# Side-chain chemistry of a minibinder against a 3-keto-disaccharide hydrolase domain

A site built largely from glycine-rich loops poses a chemical problem: there are few side chains to hold, and the exposed backbone lies among charged and aromatic groups. The site studied here belonged to a 3-keto-disaccharide hydrolase domain-containing protein from the PVC group, and the binder was a 94-residue minibinder.

Target sequence: MHLIHNTVVACLSLTVALTAEAPVEEGFEALFDGKSLKGWHVSAKSGHSGTSKNQSGGRWVVEDGAITGSQDVPGNGGLIVSDGEYGDFEVALEMNNDFGPDSGLFLRSTEDGKAWQAMIDYHAGGNLMGIYGEGLGGNPHVRNYNFTDKVTEIEAKKTGEPPVALPVLPAAWPHFWRAGQWNELRARIEGNPPHITTWINGVKIMEWQEKEVRHPDKGAIALQVHGGGDFTKQFVRYRNIRVKRLGVAK

Starting binder: MVEELPPDDPRLTPEERAVFDRLARRLGLPPANVRVFRSEKAIAFFDPKMWKAYLVTQEEIREAFAAGEPEHLPVSPSPKHNAEDVIYEVRSLE

The predicted pose of the binder on its target:
Amino acid sequence: MHLIHNTVVACLSLTVALTAEAPVEEGFEALFDGKSLKGWHVSAKSGHSGTSKNQSGGRWVVEDGAITGSQDVPGNGGLIVSDGEYGDFEVALEMNNDFGPDSGLFLRSTEDGKAWQAMIDYHAGGNLMGIYGEGLGGNPHVRNYNFTDKVTEIEAKKTGEPPVALPVLPAAWPHFWRAGQWNELRARIEGNPPHITTWINGVKIMEWQEKEVRHPDKGAIALQVHGGGDFTKQFVRYRNIRVKRLGVAK
Amino acid sequence: MVEELPPDDPRLTPEERAVFDRLARRLGLPPANVRVFRSEKAIAFFDPKMWKAYLVTQEEIREAFAAGEPEHLPVSPSPKHNAEDVIYEVRSLE
């Protein structure tokens, strides 16, 4: 029986949780305080808000310590956009979903969602953490994996200029991908043309080098609720969002 | 050159129709709502209600049918939300 330990541990744990933002890795700064959208703003300017004629960027609230995004009317999504801009950086966050609206992690994003996207498409034929040029003419579109008809099962699917070998075999995915639960997603973008690397729960998923300067060398970090369909009762959630600047901010 | 075709256009090849039929069967893609964009190098089937496009190259189709495995043809969804983006992606493969 740990009578004394329980009291002391609870007090110390509560004190840490109540007195500071969540601890971050060395060199990272928190982008989300766990309780408000301070530092973020909703954008209705992307095509994902087209169902509302760009009047609404979807529904974005904080619930249970997470930014929760959903459609506010059938088919109407949008973006939540960081107030700050970032050039070369690494971003890490935790994502959870109920297989509702697709999402995306937008790197160097504009207000209307032109960005290098780490894809978050957890439906049949979809991809996690491959690279897509949102609003850049659909180029690049580089992936190593797809979901199969089962949204929890992965198959190999290479597009773009893939490496000689997959980073991991599809059979390894159940060892690190936590379908329907919280997963850490991480992306690093450096240079212009950029070099982009992505991870899920510490496992590298994609490493890719752009060939051309097609987009500014800085912009916001944004998160998406995809338009189309009817996902008003479903969600994607984000927490523990943090960023490390890798060079001098411009 | 990218052209839009009705989904029942007689110019679609039997192989292209088989890909469309597979998508309709597996994914519940509603045939009446589908828009088809085709070039010499690729074909896309776009569901404007779900904002999903399914793009496959003509070479991928040919290879799958030659191997006798058209049911395993991987058709990648595109994260598109309008027809203009789908047309641009098809054009980018030319």

All structures and effects came from computational prediction, and nothing was measured in a laboratory. Each mutant was compared with its parent, the best design up to that point. Mutations always refer to the binder.

## Y88D

Y88, in the binder's third helix, rested against target G137. The takeaway for Y88D was that predicted binding held steady. Aspartate still touched G137, suggesting that this contact did not require a ring. The parent was retained.

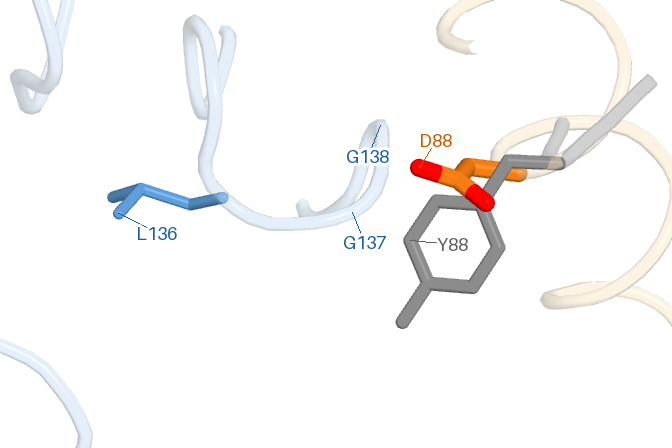
Y88D near target L136, G137 and G138, with the old side chain gray, the new one orange and target residues blue. Dashes in these pictures mark polar contacts in a single prediction; only those that persist from model to model count as bonds in the text.

## Y88M

The same tyrosine over target G137 was next replaced by flexible, nonpolar methionine. Once Y88M was made, the binder was expected to grip about as tightly as the parent, which stayed in place. Methionine kept the G137 contact. Elsewhere, binder R26 lost its salt bridge to target D149, apparently at little cost.

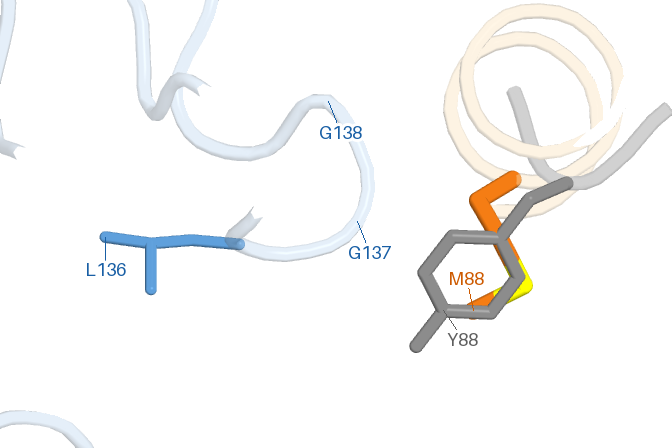
Y88M beside target L136, G137 and G138.

## M50K

Binder M50 lay in a loop against target G229. The computed affinity of M50K came out far behind the parent's, and the mutation was dropped. No reliable bound arrangement emerged, so the reason could only be inferred: lysine may have brought a charge into a spot suited to methionine's nonpolar tip.

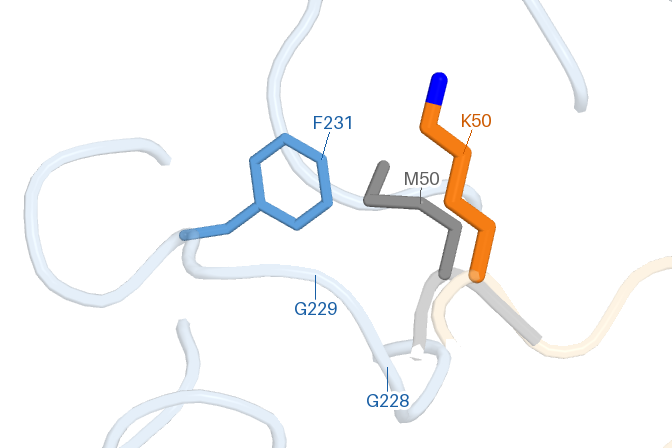
M50K with target G228, G229 and F231.

## S76V

S76, in a binder loop, only grazed target R143, N146, K157 and T159. Relative to the parent, S76V was predicted to bind far worse and was discarded. The complex could not be modelled with confidence. Valine removes the hydroxyl and branches close to the backbone, and either change might have disturbed the loop.

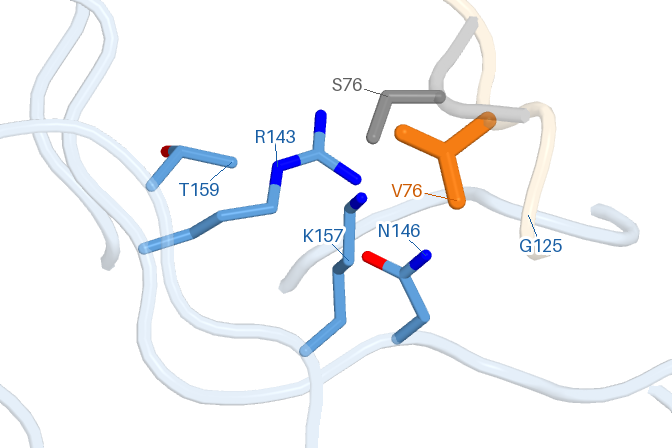
S76V laid onto the parent's pose, near target G125, R143, N146, K157 and T159.

## S76F

Phenylalanine then replaced the same lightly engaged serine. The takeaway for S76F was that predicted binding deteriorated sharply, so serine stayed. The binder's placement was again uncertain. Together with valine, this suggested that a residue with little direct contact could still need to be small or polar.

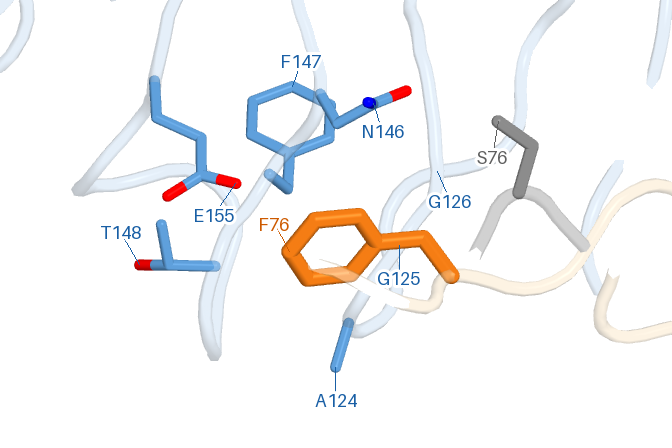
S76F among target A124, G125, G126, N146 and E155.

## K52S

K52, on the binder's fourth strand, formed salt bridges with target D102 and D121. Once K52S was made, the modelled grip was far looser than the parent's, and lysine was kept. The mutant had no dependable pose. Short, neutral serine presumably could neither reach the carboxylates nor balance their charge.

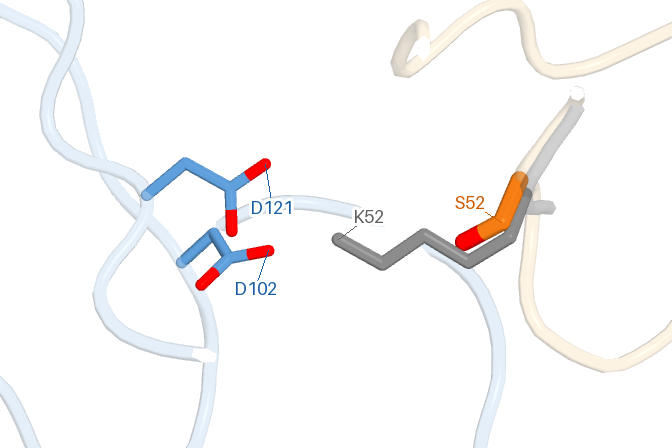
K52S laid onto the parent's pose, with target D102 and D121.

## M50Q

Glutamine offered a neutral, polar substitute for the methionine against target G229. The predicted affinity of M50Q fell far behind that of the parent, which was retained. No trustworthy complex was obtained. Charge alone therefore seemed insufficient to explain the lysine result, since an uncharged polar tip also fared badly.

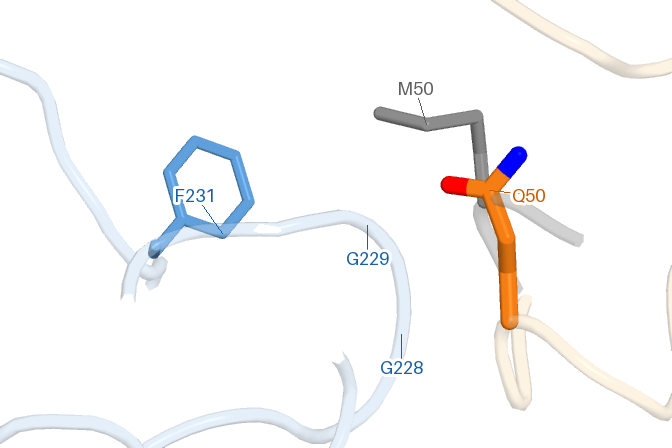
M50Q with target G228, G229 and F231.

## P79A

Binder P79 sat in a loop against the ring of target Y132. Relative to the parent, P79A probably bound about the same, according to the prediction, and it was not adopted.

Alanine leaned on target H226 instead. Binder L27, S76 and S78 gained contacts with target A124, R143 and Y132, respectively, while binder R26, W51 and E89 lost theirs with target D149, H226 and H141. These shifts may have roughly cancelled.

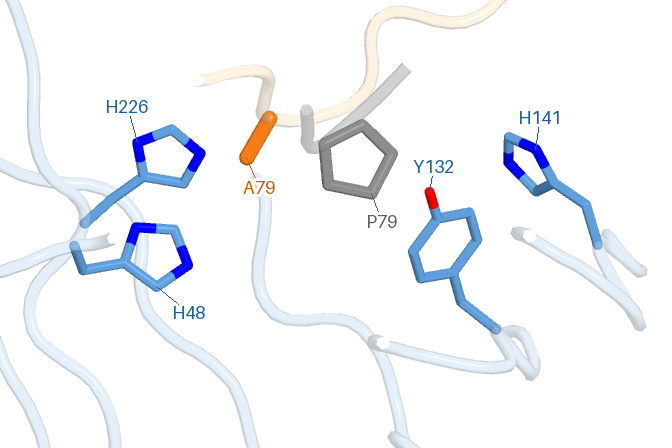
P79A among target H48, Y132, H141 and H226.

## E89N

E89, in the binder's third helix, hydrogen-bonded to target H141. For E89N, the takeaway was a steep decline in predicted binding, and glutamate stayed. The bound geometry was too uncertain to interpret. Asparagine can also form hydrogen bonds, so the loss plausibly reflected its shorter reach or missing charge.

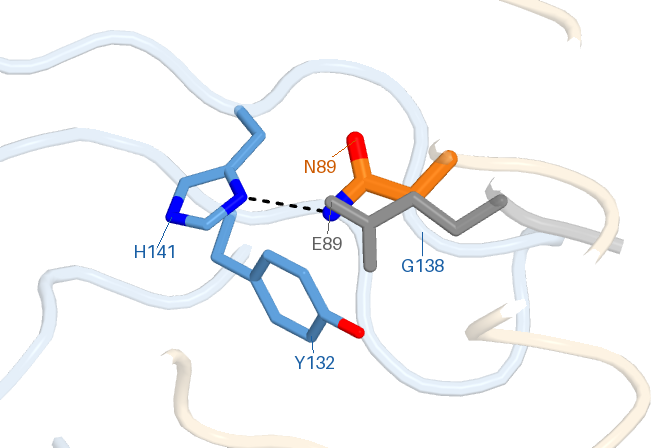
E89N near target Y132, G138 and H141.

## P77Q

Binder loop residue P77 lay against target G125 and made a backbone hydrogen bond to target R143. Once P77Q was made, the binder was predicted to grip far more tightly, and this mutant became the parent.

Glutamine kept those contacts and added a backbone-to-backbone hydrogen bond with G125. Proline lacks an amide hydrogen, so replacing it supplies a donor and relaxes the backbone. The gain likely came from pairing with the target's exposed main chain, although the glutamine side chain may also have contributed.

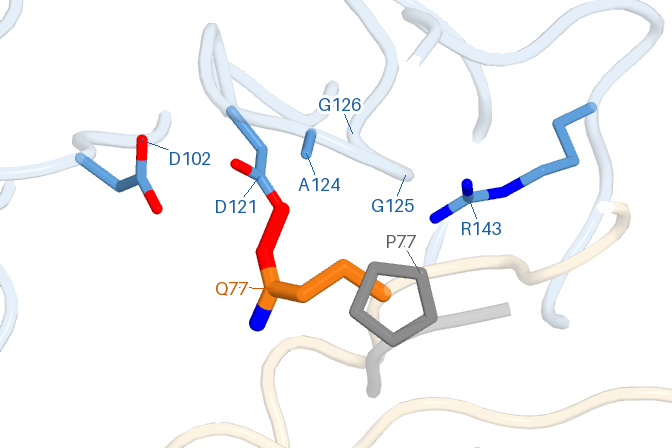
P77Q with target D102, D121, G125 and R143.

## S76D

In the new parent, binder S76 touched target R143 and hydrogen-bonded to target N146. The computed affinity of S76D came out behind the parent's, so the mutation was rejected.

Aspartate preserved those contacts and added salt bridges to target R143 and K157. Nearby, binder P79 traded target M119 for H226, and binder K80 stopped packing against target Y132. The cost of stripping water from the carboxylate, or of shifting the loop, may have outweighed the new ion pairs. Of the residues tried here, small, neutral serine appeared to fit best.

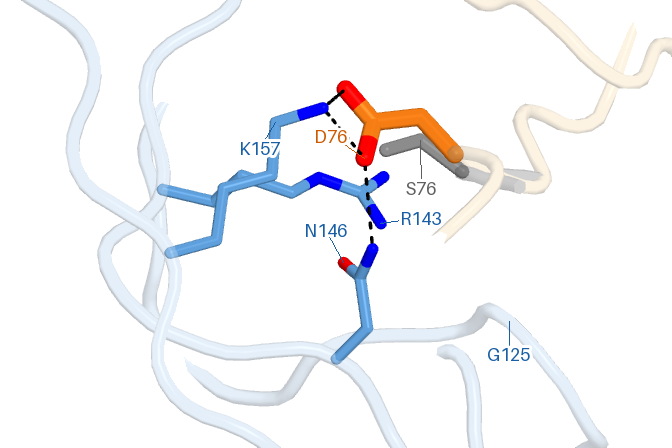
S76D with target G125, R143, N146 and K157.

## Y88D on the P77Q parent

Binder Y88 still rested on target G137 when aspartate was tried again. Relative to this parent, Y88D was predicted to bind better, and it was carried forward. The G137 contact persisted, and neighbouring binder E89 now also met target G138. A smaller residue perhaps let the helix settle closer. Because the same mutation had earlier been neutral, its value seemed to depend on the rest of the design.

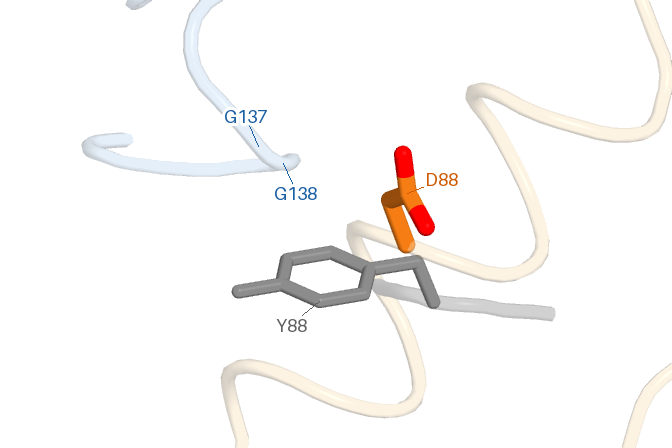
Y88D beside target G137 and G138.

## E60K

E60, in the binder's second helix, formed a salt bridge with target K157. The takeaway for this charge reversal was that modelled binding deteriorated greatly, and it was not kept.

Lysine touched target T159 and paired with target E161, but binder P74 lost its packing against target E155 and K157, along with its backbone hydrogen bond to K157. Repulsion between the lysines probably disrupted this patch beyond what the replacement salt bridge could repay.

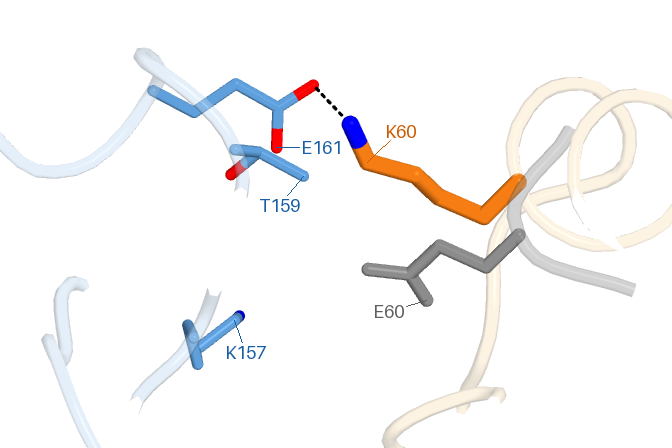
E60K with target K157, T159 and E161.

## M50F

By now, binder M50 contacted both G229 and F231 of the target. With M50F in place, the expected grip was far looser than the parent's, so methionine remained.

Phenylalanine kept G229 but lost F231, while binder K52 and Q77 gained polar contacts with target D121. Since polar and aromatic replacements had all fared poorly, the position seemed to require methionine's slender, flexible shape as well as its nonpolar character.

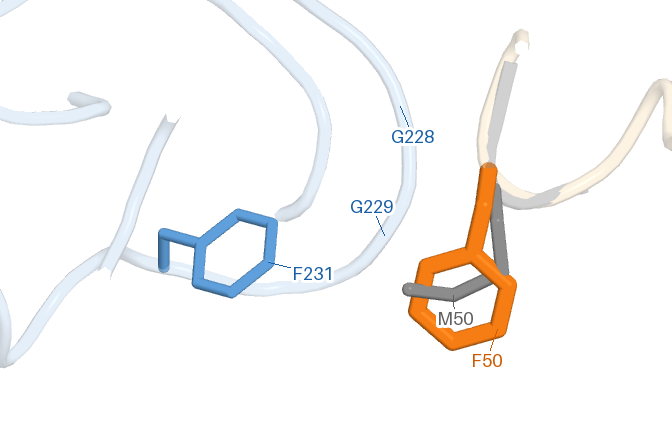
M50F with target G228, G229 and F231.

## P79F

Binder P79 was nestled against target M119 and Y132. Set against the parent, the predicted affinity of P79F came out far behind, and proline was retained.

Phenylalanine lay against target H226 and made a backbone hydrogen bond to Y132. Binder W51, Q77 and S78 gained packing, but binder K80 no longer packed against Y132, and binder E89 and S92 lost hold of target G138. Alanine had been tolerated in an earlier parent, so the likely problem was bulk that displaced neighbouring contacts.

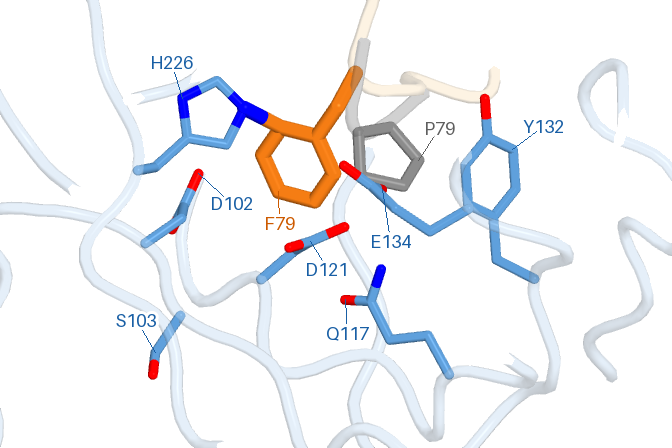
P79F among target D102, Q117, Y132, E134 and H226.

## K80A

Binder loop residue K80 packed against and hydrogen-bonded to target Y132, and made a backbone hydrogen bond to target H226. Relative to the parent, K80A was predicted to bind better, and it was adopted.

Alanine only brushed Y132, and a backbone hydrogen bond to H226 now came from binder P79. The contacts alone did not explain the gain, though removing a long, charged side chain may have eased the loop's fit.

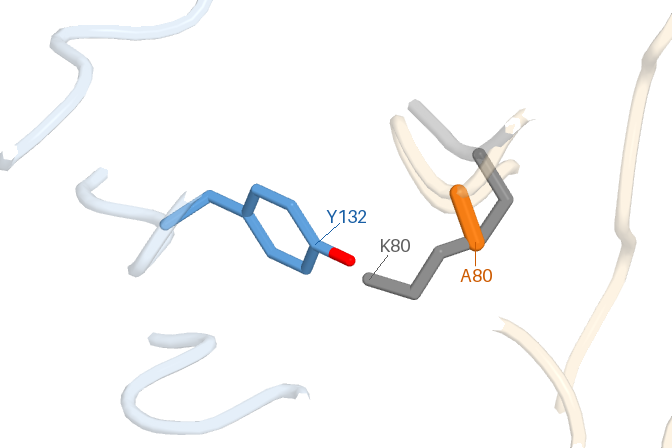
K80A beside target Y132.

## P77Q/K80A/Y88D

The best design of the series carried P77Q/K80A/Y88D. It ranked far above the start in predicted binding, and its interface was modelled with confidence.

Final binder: MVEELPPDDPRLTPEERAVFDRLARRLGLPPANVRVFRSEKAIAFFDPKMWKAYLVTQEEIREAFAAGEPEHLPVSQSPAHNAEDVIDEVRSLE

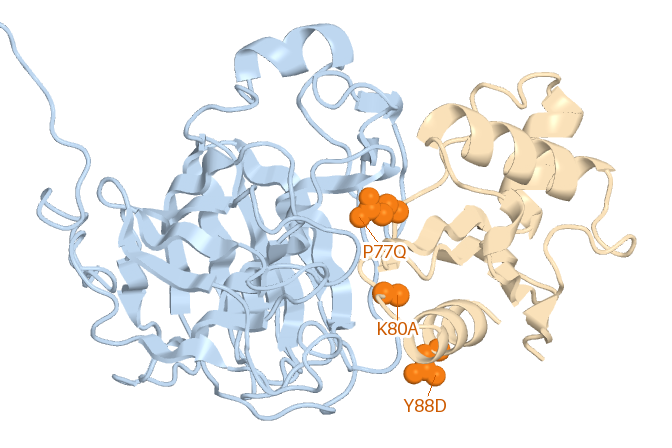
The whole final complex, with the target pale blue, the binder pale orange and the side chains of P77Q/K80A/Y88D as orange spheres.

## What this target wanted from a binder

The predictions favored pairing with the backbone of the target's glycine loops, through binder Q77 at target G125 and binder K49 at target G229. Binder W51 and H81, near target H48, also lined the interface, although they, like K49, were never varied.

Among binder side chains, the predictions favored flexible, nonpolar methionine at 50 against target G229 and F231, lysine at 52 facing target D102, glutamate at 60 facing target K157, and glutamate at 89 reaching target H141. Compact residues suited the remaining positions tested: serine at 76, proline or possibly alanine at 79, alanine at 80 and, once Q77 was present, aspartate at 88.

They disfavored proline at 77, polar or aromatic replacements at 50, larger or charged residues at 76, a bulky ring at 79, and removal or reversal of charge at 52, 60 or 89. Added salt bridges brought no predicted benefit when neighbouring contacts were lost along the way.